The target is a DUF1579 domain-containing protein: MKKEIENKDFQYEYTGAQYSERELLFKGLKPLTGKQLRKLITNKTVYGDYTMGYKFIADIHESGDTEGINHVGSRDFGKWTIDEDANTLQLVWENHWLDTVTRAYEMNGHIEFYDVDTGRWRTSFKIFENWEKE

The starting binder is a nanobody, numbered sequentially along its chain: QVQLVETGGGLVQAGGSLRLSCAASGNISNFRVMGWYRQAPGKQRELVAAIFRGGIAFYADSVQGRFTISRDNAKNAVYLQMNSLTPEDTAVYFCNAALSRRVLGGDGGEYWGQGTQVTVSS

Predicted complex (target, then binder):
């Protein structure tokens, strides 16, 4: 095996705007619990989409920190918090990439996040990679 | 002190290929993300490709399918294989690498190379 790490090519249709939260509920999907979500995303590097068609890669660190870069080279840093009583994920970014409180749905190997107040789609996590401890 | 050193730029005819290399000098840990930006005369600098420690990567739409980014974590090096080059790829290409903010605090450690010229003639 070569020592170089080549990327895994990442091409798929943008899916976050395809369904409303109401449509997911009509299809019989239920939100992930906070415990389920924490298990899925903690200490992952995730690749996905967020509003306005932006693509991103972000680290979701067990400390509650997150760091990311989007497809135009913008970087941001923030905090993520899961409320296990409300089953929500909160994101707060220093440069306000995507400040939101969401419910999460697992769909087709992705996690789709919907704003708890409006029900609008906010972000998708689509590819997950474990990352090495520091 | 960390310095990023780019090599592999030059002049090439349209349809040709180049491979850019960038390695960190100095005593430093693994970068969280390494990548390449480019800037053509009169244009804003743009991301070309970035690759994370484990291999997840971005590509600009304009280079998808033609360019391949890779990295060697043991050497703190990043590479860009550029195939099917067109004159629109002419630019100064800059290596970029960043440590995690969690490791360094503040805004994290972000480092830039001095750039290497790539010129694609018709």

All structures and effects on binding described here come from computation rather than measurement.

## Mutant 1: R32N and F52K

In the binder's CDR1, R32 forms salt bridges with target D59 and E67 but lies near the like-charged target R75. In CDR2, F52 rests against target I57 and I69. Together, R32N and F52K are predicted to improve binding, and both are carried forward.

N32 hydrogen bonds to target D59, while K52 takes over the salt bridge to it and touches target T45 and I57. Moving the positive charge probably preserves the attraction while easing repulsion from target R75.

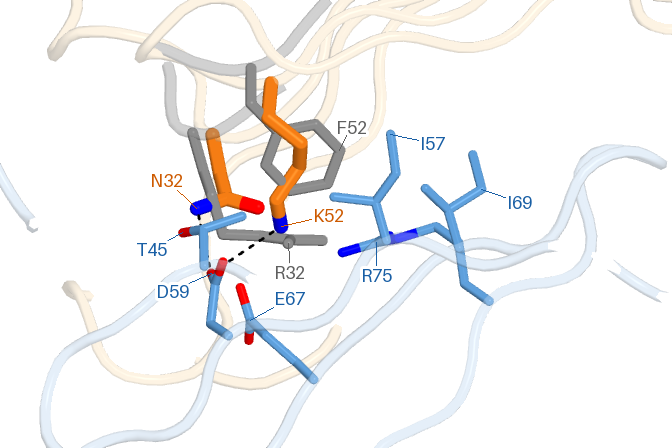
R32N and F52K near target I57, D59, E67 and R75, with old side chains gray, new ones orange and target residues blue. Dashes in these pictures mark polar contacts in a single prediction; the text goes by what most predictions agree on, which may be fewer bonds.

## Mutant 2: G54W and I56N

In CDR2, G54 only grazes the target, whereas I56 lies against target T45, Y47, I57, I127 and E129. With G54W and I56N, predicted binding is essentially unchanged, and neither is kept.

W54 reaches target W131 and E132, while N56 gives up target I127 and E129. The gain and loss may cancel.

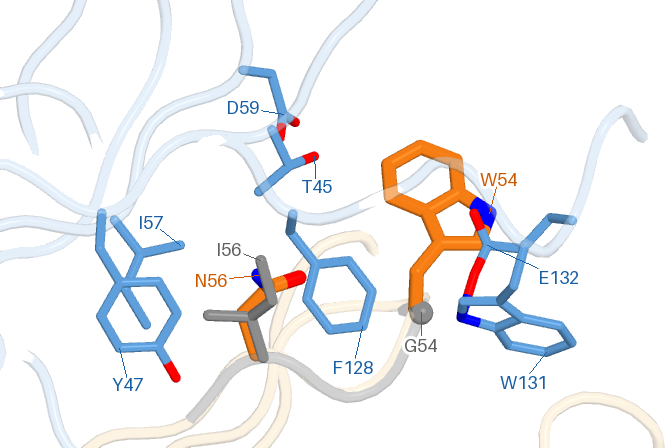
G54W and I56N beside target Y47, I57, W131 and E132.

## Mutant 3: K52E and R53E

K52E and R53E reverse two CDR2 charges: K52 pairs with target D59, and R53 skims target I5 and E134. This mutant is far less likely to bind, by the model, and is dropped.

No reliable pose emerges. A plausible cause is repulsion between the new glutamates and this acidic part of the target.

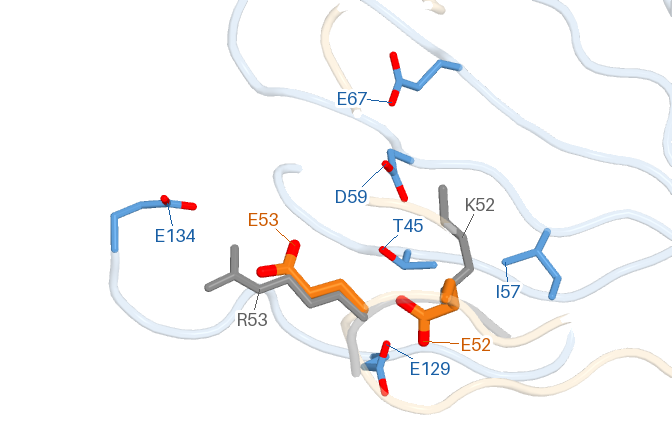
K52E and R53E laid onto the earlier design's pose, near target D59, E67 and E134.

## Mutant 4: A57Y and F58S

Binder A57 touches target N7, and its CDR2 neighbor F58 nestles among target Y47, F56, I57, I69, N70 and H71. After A57Y and F58S, the modelled interface deteriorates sharply, so mutant 1 stands.

Y57 meets target F10, but S58 retains only target I57. Serine is probably too small and polar to cover this largely hydrophobic patch, although the tyrosine may also contribute.

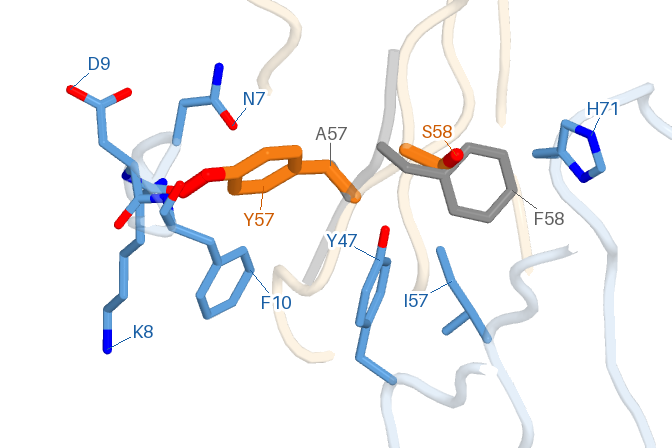
A57Y and F58S with target N7, F10, Y47, I57 and H71.

## Mutant 5: F58S, S100A and R101K

Here F58S, at the same patch, comes with S100A and R101K in CDR3. S100 and the backbone of R101 hydrogen bond to target E67, while the arginine side chain lies on target F77 and pairs with target E94. The combination is predicted to destabilize the complex greatly and is discarded.

The model cannot place this binder with confidence. Weakening both loops at once may be responsible, even though lysine preserves the charge.

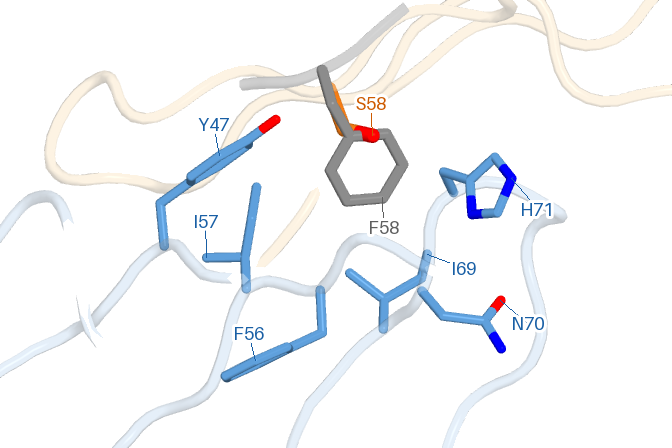
F58S superimposed on the earlier design's pose, among target Y47, F56, I57 and H71.

## Mutant 6: G54R and I56K

G54R and I56K add positive charges to CDR2, where glycine has little contact and isoleucine covers the area around target Y47 and I57. They are predicted to impair binding severely and are not retained.

R54 gains a salt bridge with target E129, but K56 no longer touches target T45 or I127. Placing a charge against nonpolar residues may cost more than the new bridge returns.

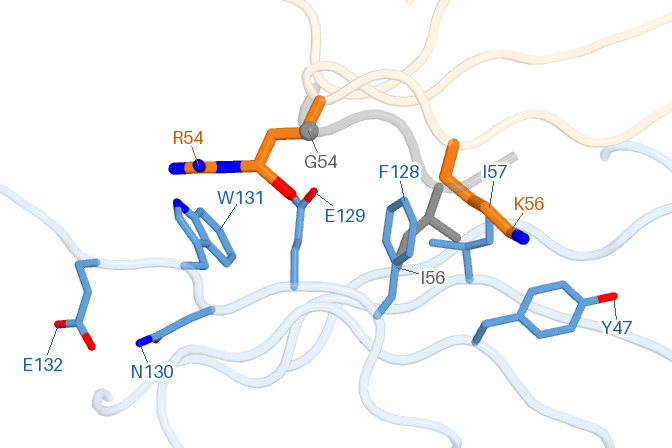
G54R and I56K near target Y47, I57, E129 and W131.

## Mutant 7: I51Y, R101D and E110W

I51Y in CDR2 and E110W in CDR3 replace residues that scarcely reach the target, while R101D replaces the partner of target E67, F77 and E94. By the model, binding becomes much less likely, and the mutant is set aside.

The pose shifts. Y51 hydrogen bonds to target E132 and W110 meets target R75, but D101 has no lasting contact. Repulsion from target E67 and E94 is a likely contributor.

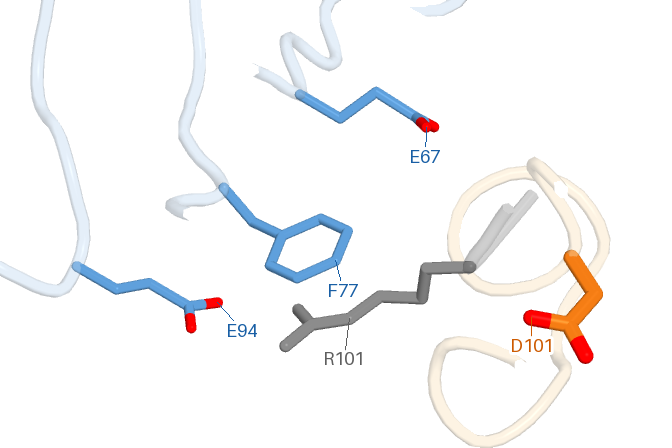
R101D with target E67, F77 and E94.

## Mutant 8: K52V, Y59S and A98Y

In CDR2, K52 pairs with target D59 and Y59 hydrogen bonds to target N7; in CDR3, A98 touches target R75. K52V, Y59S and A98Y are predicted to destabilize the complex substantially, and none is kept.

V52 cannot form the salt bridge, and S59 loses steady contact. These losses apparently outweigh what Y98 gains against target E67 and F77.

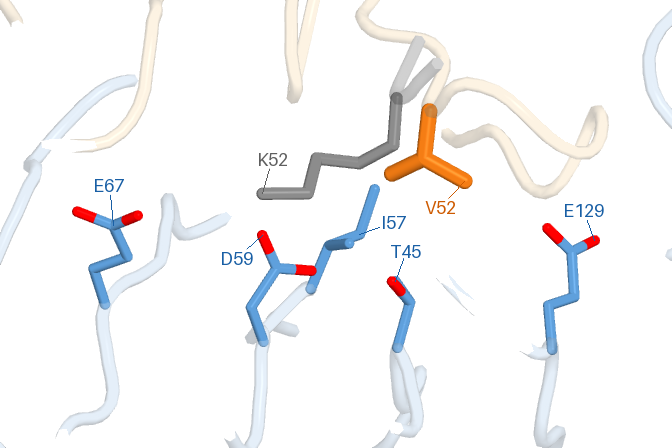
K52V beside target T45, I57 and D59.

## Mutant 9: R53F, I56Y and F58M

R53F changes a CDR2 residue with only marginal contacts, while I56Y and F58M change two that share target Y47 and I57. Predicted binding stays about level, leaving mutant 1 the best design so far.

F53 touches target E132, and Y56 lies against target K8, F10 and T45. M58 covers much of the phenylalanine's patch, suggesting that position 58 can do without an aromatic ring.

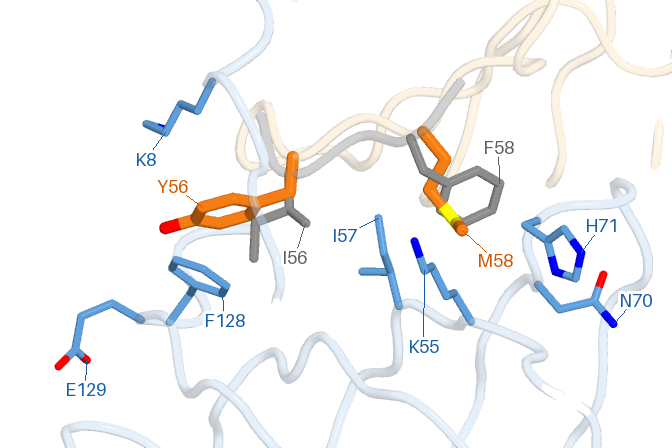
I56Y and F58M among target K8, K55, I57 and H71.

## Mutant 10: G54N and Y59F

Binder G54 lightly brushes target I5 and E129, and Y59 hydrogen bonds to target N7. With G54N and Y59F in CDR2, the modelled interface improves, making this the best design so far.

N54 hydrogen bonds to the backbone of target E129 and touches target W131. The backbones of binder N54 and G55 both bond to target K8, while F59 rests on target N7. The added hydrogen bonds plausibly secure the loop, though neither mutation is tested alone.

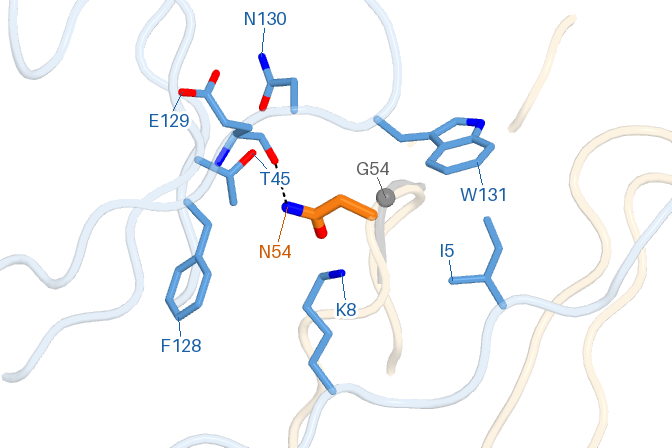
G54N near target K8, E129 and W131.

## Mutant 11: A50S and F58S

In CDR2, A50 hardly reaches target I69, while F58 now contacts target Y47, K55, F56, I57, N70 and H71. A50S with F58S is predicted to impair binding heavily, and the pair is rejected.

There is no dependable pose to inspect. F58S has now fared badly with three different sets of partners, which points to lost hydrophobic packing.

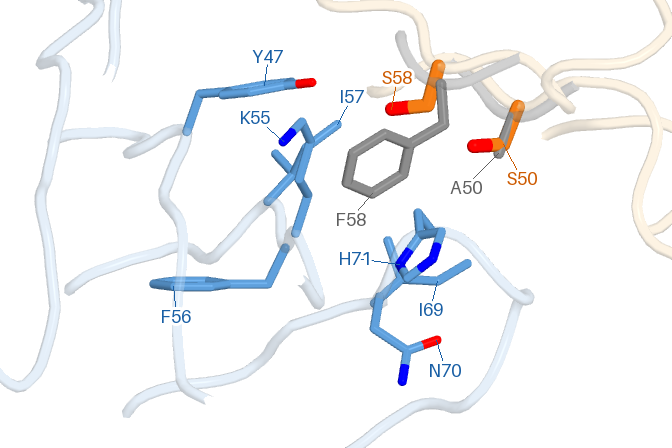
A50S and F58S laid onto the earlier design's pose, near target Y47, I57, I69 and H71.

## Mutant 12: I56F and S100M

I56F enlarges the CDR2 residue touching target K8, F10, Y47, I57 and F128, and S100M replaces the CDR3 serine bonded to target E67. The modelled interface deteriorates markedly, so mutant 10 stays.

F56 spreads over more of the target and M100 reaches target W131, but hydrogen bonds disappear at binder positions 54, 99, 100 and 102. The extra bulk may push polar partners out of alignment.

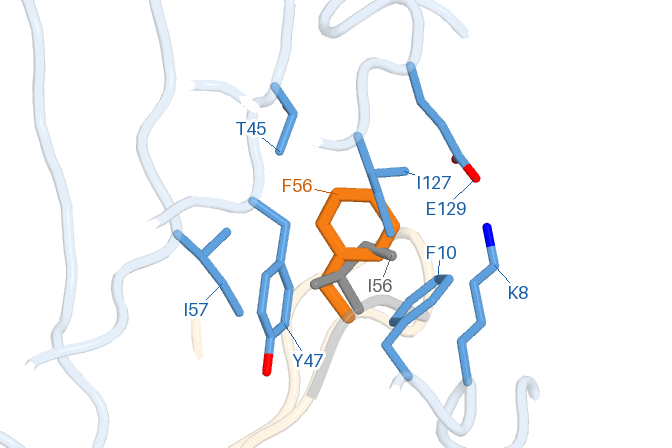
I56F among target K8, F10, Y47, I57 and I127.

## Mutant 13: L99I and R102L

In CDR3, the backbone of L99 hydrogen bonds to target R75, and R102 bonds to target H61. L99I and R102L make the nanobody less likely to bind, by the model, and are left behind.

I99 keeps the backbone bond. L102 touches target H61, D65, E67 and W131, but its side chain cannot hydrogen bond and probably suits this polar, acidic area less well.

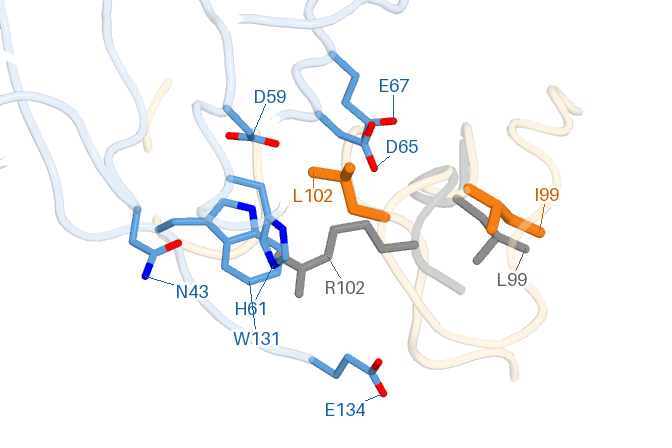
L99I and R102L with target H61, D65, E67 and W131.

## Mutant 14: L99G and S100R

L99G and S100R alter the CDR3 neighbors that hydrogen bond to target R75 and E67, respectively. The pair is predicted to destabilize the complex and is not adopted.

R100 forms salt bridges with target D59 and E67, yet binder positions 99, 101 and 102 lose hydrogen bonds. A flexible glycine beside a long arginine may rearrange the loop.

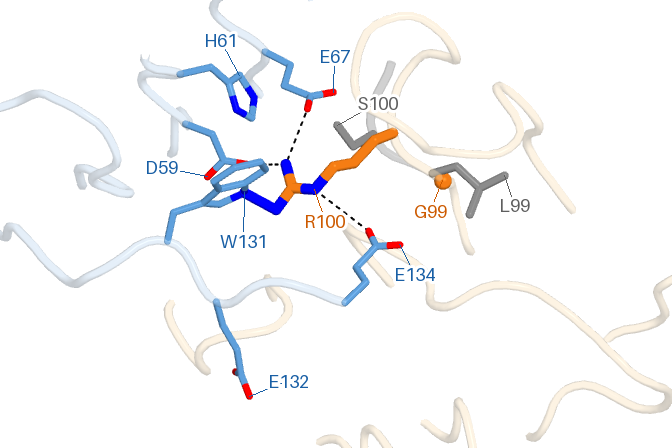
L99G and S100R near target D59, H61 and E67.

## Mutant 15: I56V, F58I and L99Y

I56V and F58I shrink the CDR2 side chains sharing target Y47 and I57, while L99Y changes the CDR3 residue bonded to target R75. This combination is predicted to improve binding and becomes the best design so far.

V56 touches target K8, T45, I57 and F128, and I58 keeps the phenylalanine's partners except target Y47. Binder A50 and A57 settle against target I69 and N7, while Y99 only grazes target R75. Smaller hydrophobic residues may let CDR2 sit closer, but the contacts do not clearly explain the gain.

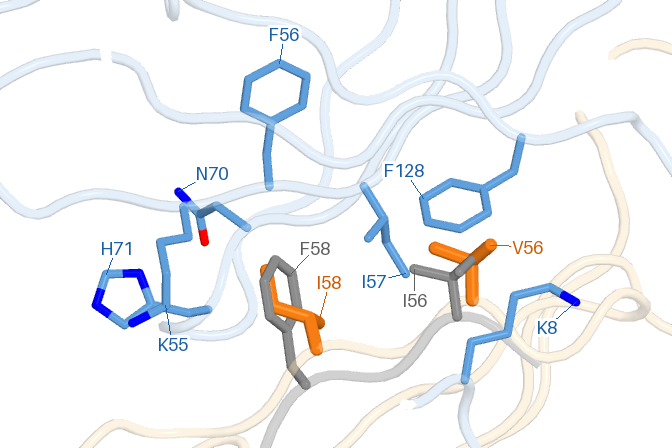
I56V and F58I among target K8, F56, I57, H71 and F128.

## Mutant 16: A98D and R101N

In CDR3, A98 now has only faint contact with target R75, while R101 still engages target E67, F77 and E94. With A98D and R101N, the model makes binding far less likely, and neither is kept.

D98 gains a salt bridge with target R75, but N101 has no steady partner, and binder N32 and Y37 lose hydrogen bonds. Removing the arginine is probably the main cost.

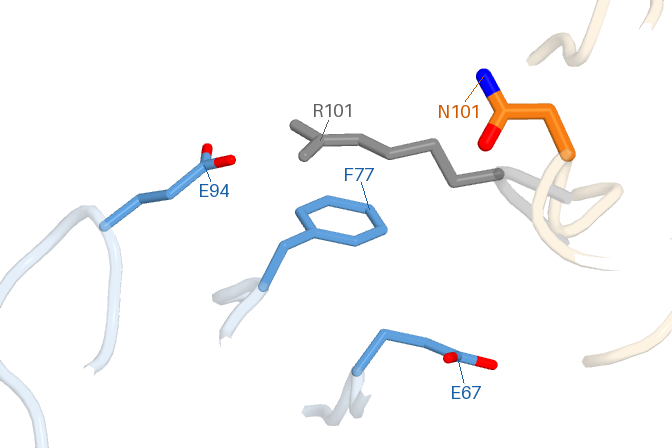
R101N beside target E67, F77 and E94.

## What this target wants

Mutant 15 is the best design overall and, by the model, is far more likely to bind than the start. It carries R32N, F52K, G54N, I56V, F58I, Y59F and L99Y.

Its sequence is: QVQLVETGGGLVQAGGSLRLSCAASGNISNFNVMGWYRQAPGKQRELVAAIKRNGVAIFADSVQGRFTISRDNAKNAVYLQMNSLTPEDTAVYFCNAAYSRRVLGGDGGEYWGQGTQVTVSS

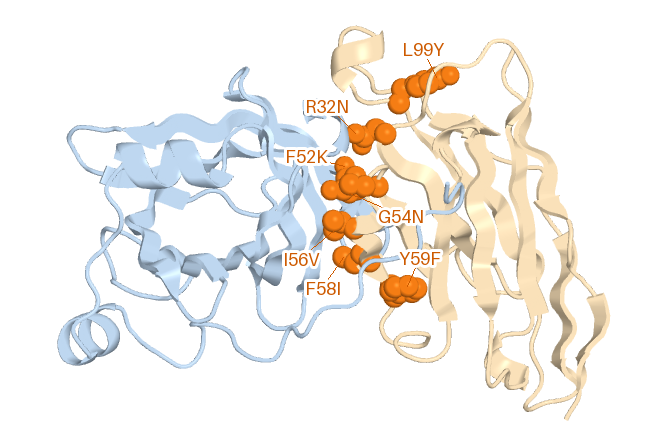
The final complex, with the target pale blue, the binder pale orange and side chains that differ from the start as orange spheres.

Because the mutations always come in groups, preferences at single positions are inferences. In CDR2, the predictions favor a substantial hydrophobic residue at 58, facing target F56, I57 and H71: isoleucine, phenylalanine or methionine, but not serine. At binder position 56 they favor valine or isoleucine. Asparagine and tyrosine appear tolerated there, whereas lysine and phenylalanine accompany large predicted losses.

Around this patch, the predictions favor well-placed polar groups: lysine at 52 and asparagine at 32 for target D59, and asparagine at 54 for the backbone of target E129. The binder's framework also contributes, with I69 and R71 pairing backbone to backbone with target N7 and I5.

In CDR3, they favor serine at 100 for target E67, arginine at 101 for target F77 and E94, and arginine at 102 for target H61, S63 and D65. They disfavor acidic residues at binder positions 52, 53 and 101, and extra bulk or new salt bridges that come at the expense of existing hydrogen bonds.